A histidine near the end of the target chain, just past the last β-strand, is the landmark of this site on a ketosteroid isomerase from unclassified Halobacteriales. An 87-residue minibinder lies across it and the neighboring sheet. All structures and binding effects described here are computed predictions, not measurements.

Target sequence: MDRRDTVERYYRYIDADEYEPLRALLAPEFVHDRSDMRLDGRAAFVAFMRDERPDTETSHELTTLYEADTAIAAEGTLRRVSGDMMFSFVDTFRFDGDVVRALTTYTHSG

Starting binder sequence: MSIEEQIKMYAKIKAKIVFELGLNEKLFVKNALQLLKEQYGFTDEDLKKVEKRFRKIFKALKSGKLDVSDLEIDKEEEKKMLPVFFN

Predicted starting complex, target first:
């Protein structure tokens, strides 16, 4: 599975509430860093995404993927399934082999 | 958040990402400006400000005059950019 496909699956599984496939994309020591929190560990991250998100009816709309040697930056917007725009983001995916080891989320609203 | 504050934060975040990941700077500028114009309604004047700030920051990072660790995104200011439902 190439890294672009992994990134696209990451968003698809989140939007479809498919947490076991999501878990399979991530390294055991996966870290998610974002403006309001840091989640250390794949288990903690997946549990948060399954049980603690305020709104799970979302659509991640990617506009551009930027590939580097061991990383991908994904730029897009997050919308509710209602169509309401929540915010724009850039996610930086750092890989260990074929799995994601770290993700940093940067947001922009306007 | 005012348009001037958005310009400053956007330019800083984009420069940090491009530098840290080694992305194509020219592709970043092209896509970033187009997004701001089409989705956020930035004026041509605002786009010029974003591009100017981005290039200044990126040049300083490449020359070593600015350390990327000193360009840390203030998480408290970034939180102001989050939608209300995340408060």

The binder's first two helices cover the sheet and that histidine, target H108, while its fourth helix and tail reach the loop around target S35. Mutations are always in the binder, and each variant is built on the current lead, initially the starting design.

We begin with E20Q/L23D. E20, in helix 1, grazes target R94 and Y106, and L23, in the following loop, rests on target Y66. The predicted interface is far worse than the current lead's. No reliable pose emerges, though a carboxylate is plausibly a poor substitute for leucine against an aromatic ring.

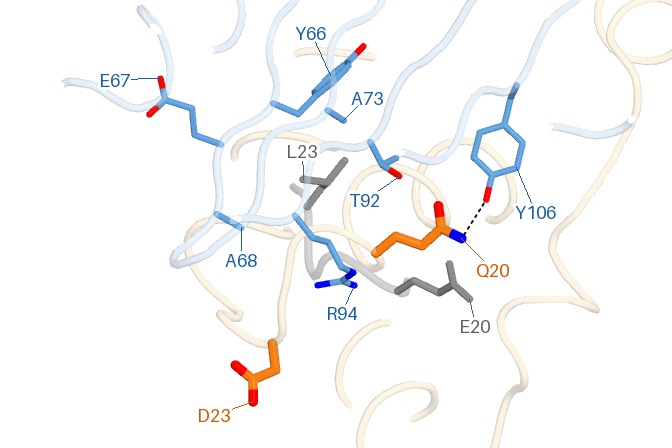
E20Q/L23D near target Y66, R94 and Y106, with old side chains gray, new ones orange and target residues blue. Each close-up shows one of several predicted models, with close polar atoms joined by dashes; the text counts only contacts that most of the models share.

In Q39E/P83S/F85L, Q39 of helix 2 brushes target T77 and S88, while tail residues P83 and F85 contact target F87 and P54, respectively. The predicted consequence is weakened binding. The binder cannot be placed with confidence; losing the proline's rigidity and the phenyl ring may loosen the tail.

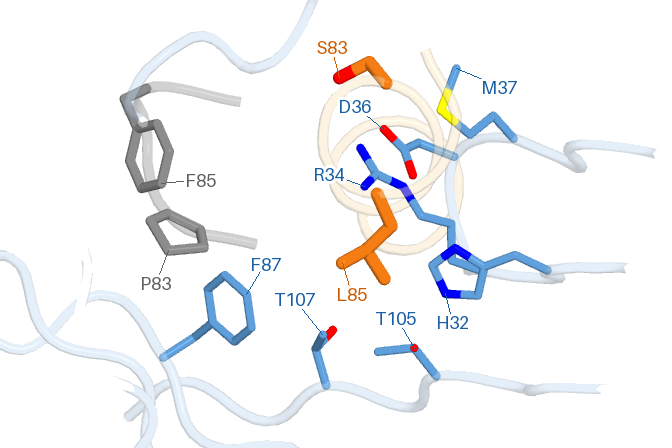
P83S/F85L, laid onto the earlier pose, near target R34, D36 and F87.

Next comes L21A/N31Y/K79R. L21 sits on target A71, A73 and T92, N31 hydrogen-bonds to target Y66, and K79 leans on target D36. The modelled complex appears far less stable. Its pose is uncertain, but alanine would leave the leucine's patch underfilled, and tyrosine may be too long to replace the asparagine's bond.

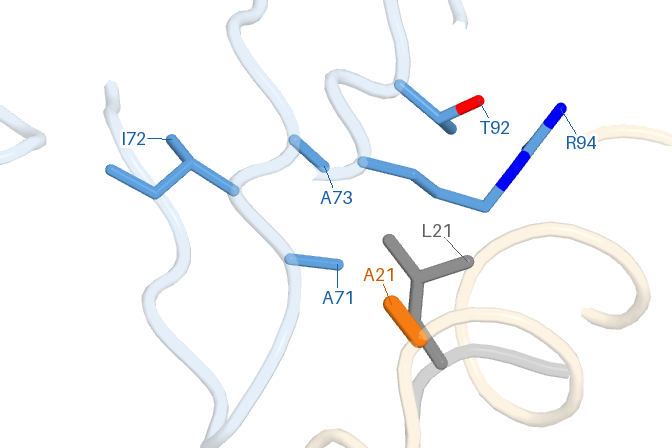
L21A beside target A71, A73 and T92.

K14Y replaces a helix 1 lysine that forms a salt bridge with target E75. The interface is predicted to improve. Y14 hydrogen-bonds to target H108, and binder L35 gains packing on target S88 and H108, although binder Y40 loses a bond to target S88. A large, neutral hydrogen-bonding group seems to suit this spot better than a flexible charge. This variant becomes the current lead.

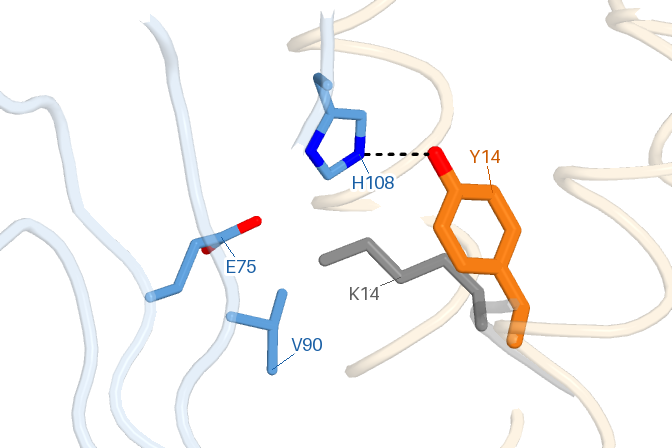
K14Y among target E75, V90 and H108.

L27K/E78Q alters L27, which lies against target Y66, and E78 in helix 4, which lies against target S35. Binding is predicted to strengthen, and both mutations are kept. K27 still packs on the tyrosine, presumably through its methylenes. Q78 keeps its contact and adds a hydrogen bond to the backbone of target T107. An amide can donate a bond where a carboxylate cannot, though either mutation could supply the gain.

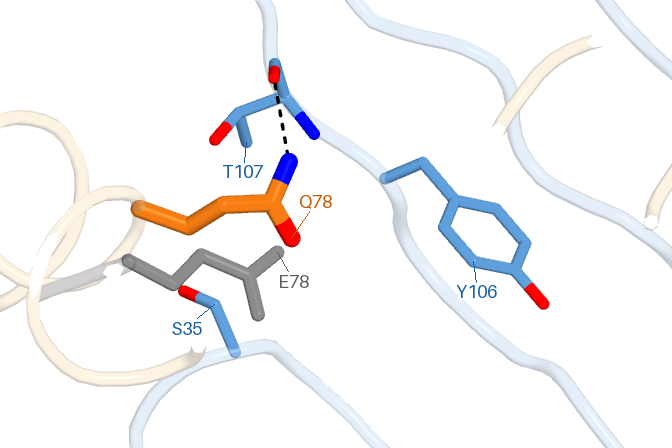
E78Q beside target S35, Y106 and T107.

I17G/F28M/F86M changes three hydrophobic residues. I17 covers target V90, T92 and Y106, F28 covers target Y66 and V90, and F86 nestles among target R34, M37, F48, M49 and R53. The computed complex looks far less stable and has no dependable pose. Glycine removes a side chain and tends to destabilize helices, but two aromatic rings disappear as well.

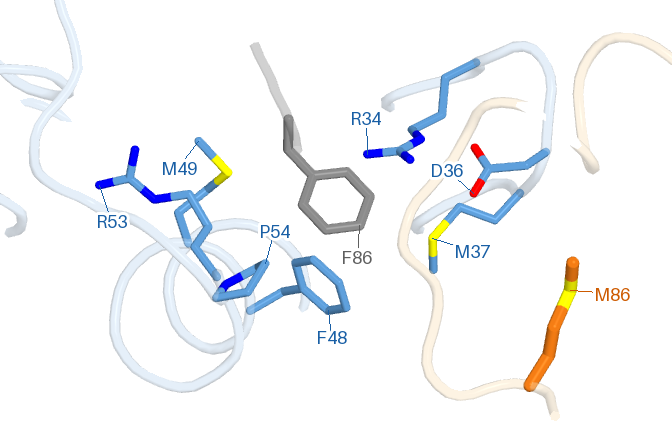
F86M, laid onto the earlier pose, among target R34, M37, F48, M49 and R53.

In L35T/E77I, L35 spans target E75, S88 and H108, while E77 only skims target S109. The predicted interface is worse than the current lead's. T35 hydrogen-bonds to target E75 and stays on H108 but no longer packs on S88, and I77 makes no lasting contact. The new bond may not repay the lost nonpolar surface.

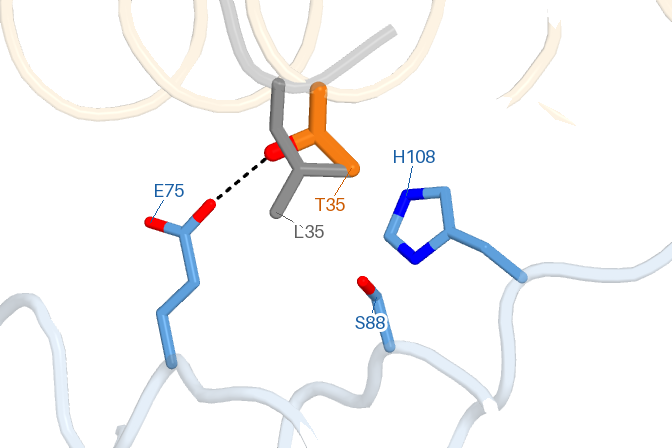
L35T beside target E75, S88 and H108.

Y10Q/L82Q/N87V involves both ends of the binder. Y10 contacts target H108 and bonds to the S109 backbone, L82 touches target R34 and T107, and N87 hydrogen-bonds to target residues including H60 and D91. Predicted binding is about the same. Q10 retains the histidine contact, Q82 bonds to target S35, and V87 meets target F48. Gains and losses may cancel, and the current lead stands.

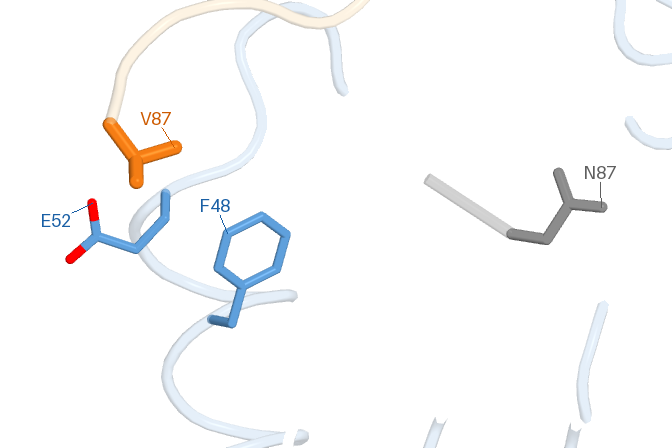
N87V near target F48 and E52, with the old binder laid onto the new pose.

In K16R/Y40A/P83V, K16 grazes target Y106 and P83 has no steady partner, whereas Y40 lies across target M85, S88 and H108 through G110. The modelled complex appears far less stable. No trustworthy pose remains. Stripping position 40 to a methyl group is the obvious suspect, although it is not tested alone.

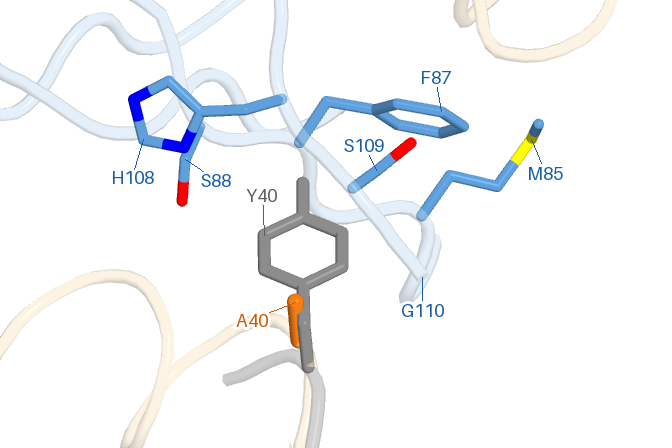
Y40A near target M85, S88, H108 and S109.

S2D/L21Y/K79N changes S2, which makes no steady contact, L21 on target A71, A73 and T92, and K79 on target D36. The interface is predicted to be far worse. D2 stays free, and N79 touches target S35 and D36. Y21 bonds to target T92 and reaches R94 but leaves A73, suggesting that a ring cannot settle where leucine does.

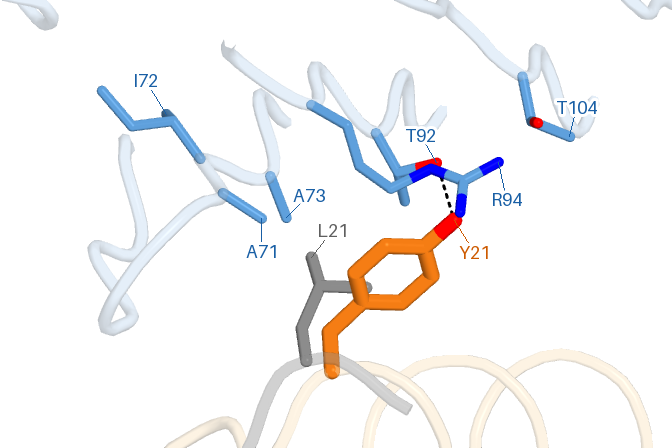
L21Y among target A71, A73, T92 and R94.

Y10S/L21H revisits Y10, on target H108 and S109, and L21, on the same alanine patch. The expected consequence is much weaker binding. S10 hardly reaches the histidine, and H21 also trades target A73 for R94. Binder E20 loses a salt bridge to that arginine too. Reduced coverage at both mutated positions probably contributes.

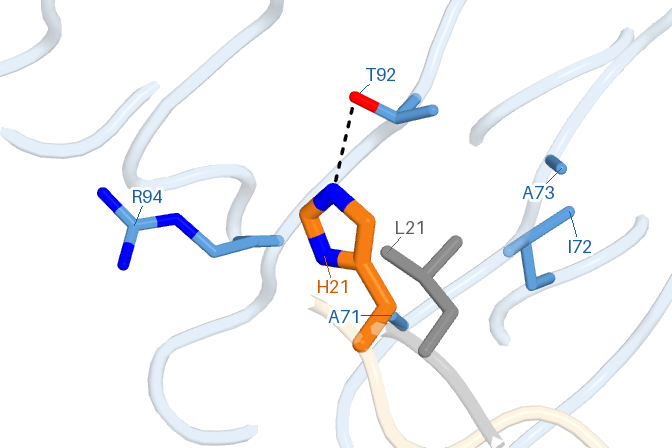
L21H among target A71, A73, T92 and R94.

A32S/Y40L pairs A32, just within reach of target E75, with Y40, spread over target M85, S88 and the chain's end. The modelled complex appears more stable, and both mutations carry forward. S32 hydrogen-bonds to target E75, a natural partner for a hydroxyl, while L40 keeps only target H108 and S109. The serine may supply the gain while leucine preserves enough packing, but the two are not separated.

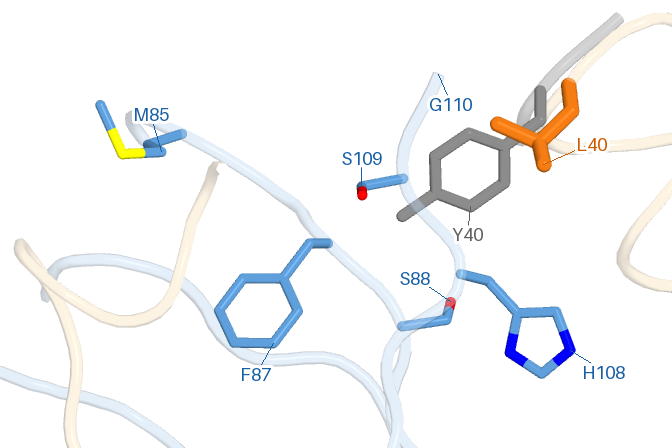
Y40L near target S88, H108 and S109.

In L21F/K80E/F86Y, L21 again covers target A71, A73 and T92, K80 bonds to the backbone of target G110, and F86 occupies the pocket around target F48. The predicted interface is far worse than the current lead's. F21 shifts from target A73 to R94, E80 loses contact, and Y86 leaves the pocket for target F87. Even a nonpolar ring misses the second alanine, which points to shape, though all three mutations give something up.

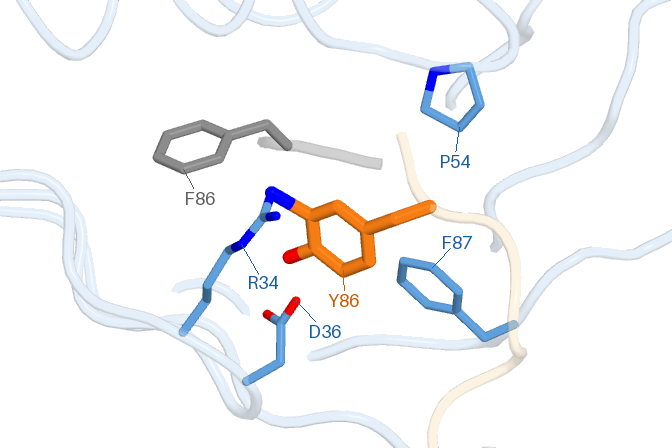
F86Y near target R34, P54 and F87, with the old binder laid onto the new pose.

F28M, on its own, replaces the ring that bridges target Y66 and V90. Binding is predicted to weaken. M28 touches both residues, but binder N31 loses its bond to target Y66, and binder L21 slips off target A73. A rigid ring probably holds this region in register better than a flexible chain does.

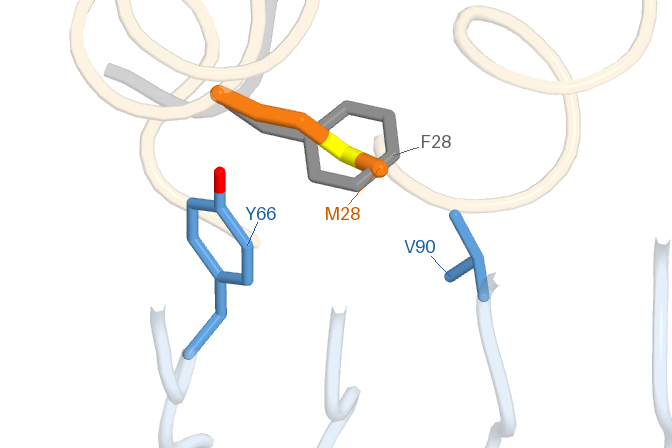
F28M between target Y66 and V90.

F28M/L40Y combines that mutation with a change to L40, which rests on target H108 and S109. The computed complex appears less stable than the current lead's. M28 keeps its two partners, and Y40 bonds to the backbone of target S88 and H108. These extra bonds apparently do not offset the loss of the phenylalanine.

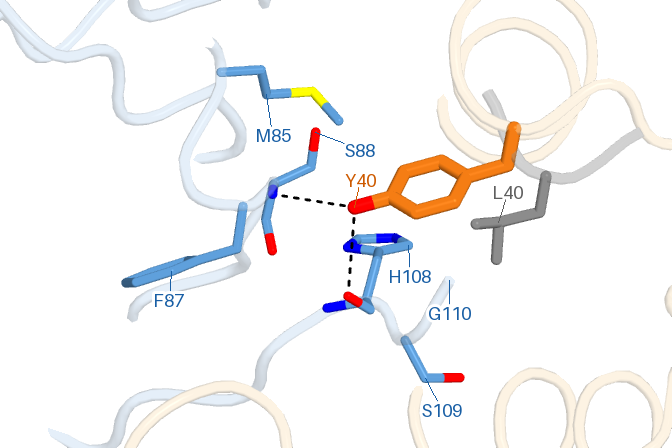
L40Y near target S88, H108, S109 and G110.

I17V/L40Y/K79R changes I17 on target V90, T92 and Y106, L40 on target H108 and S109, and K79 on target D36. The interface is predicted to be better, making this the current lead. V17 and R79 keep their predecessors' partners, Y40 bonds to the backbone of target S88 and S109, and binder Q39 switches its bond from target S88 to R79. With F28 present, the tyrosine's bonds may pay off, but no single mutation can take the credit.

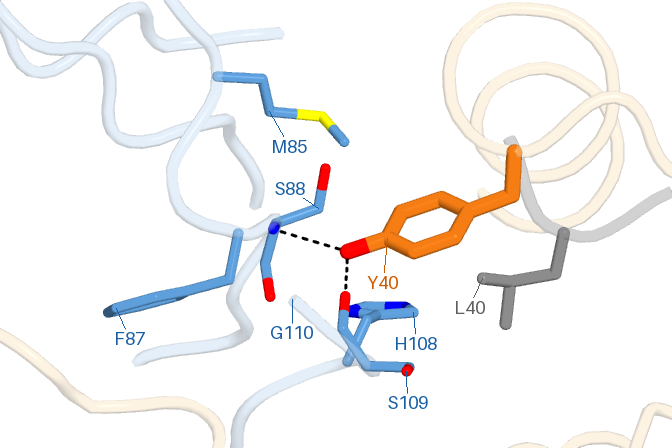
L40Y beside target S88, H108 and S109.

This design is the best overall, with a confidently modelled interface predicted to be far better than the starting one. It carries K14Y/I17V/L27K/A32S/E78Q/K79R, with position 40 back to tyrosine.

Final binder sequence: MSIEEQIKMYAKIYAKVVFELGLNEKKFVKNSLQLLKEQYGFTDEDLKKVEKRFRKIFKALKSGKLDVSDLEIDKEEQRKMLPVFFN

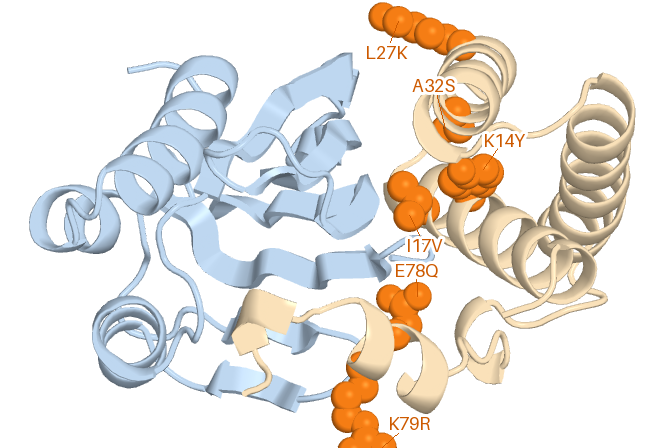
The final complex, with the target pale blue, the binder pale orange and side chains that differ from the start as orange spheres.

The predictions favor a binder that covers the sheet with well-fitted hydrophobic groups: valine or isoleucine at 17 over target V90, T92 and Y106, leucine at 21 over target A71 and A73, and phenylalanine at 28 against target Y66. Around target H108, they favor tyrosine at 14, leucine at 35, and tyrosine or leucine at 40, with tyrosine or possibly glutamine at 10. Neutral hydrogen bonders complete the fit: binder N31 to target Y66, S32 to target E75, and Q78 to the target T107 backbone.

The predictions disfavor methionine at 28 and, on evidence from combined mutations only, alanine or rings at 21, aspartate at 23, and sharp reductions in size at 10, 17 or 40. Tail contacts shift between models and offer less guidance. An added hydrogen bond appears most useful when the packing around it survives.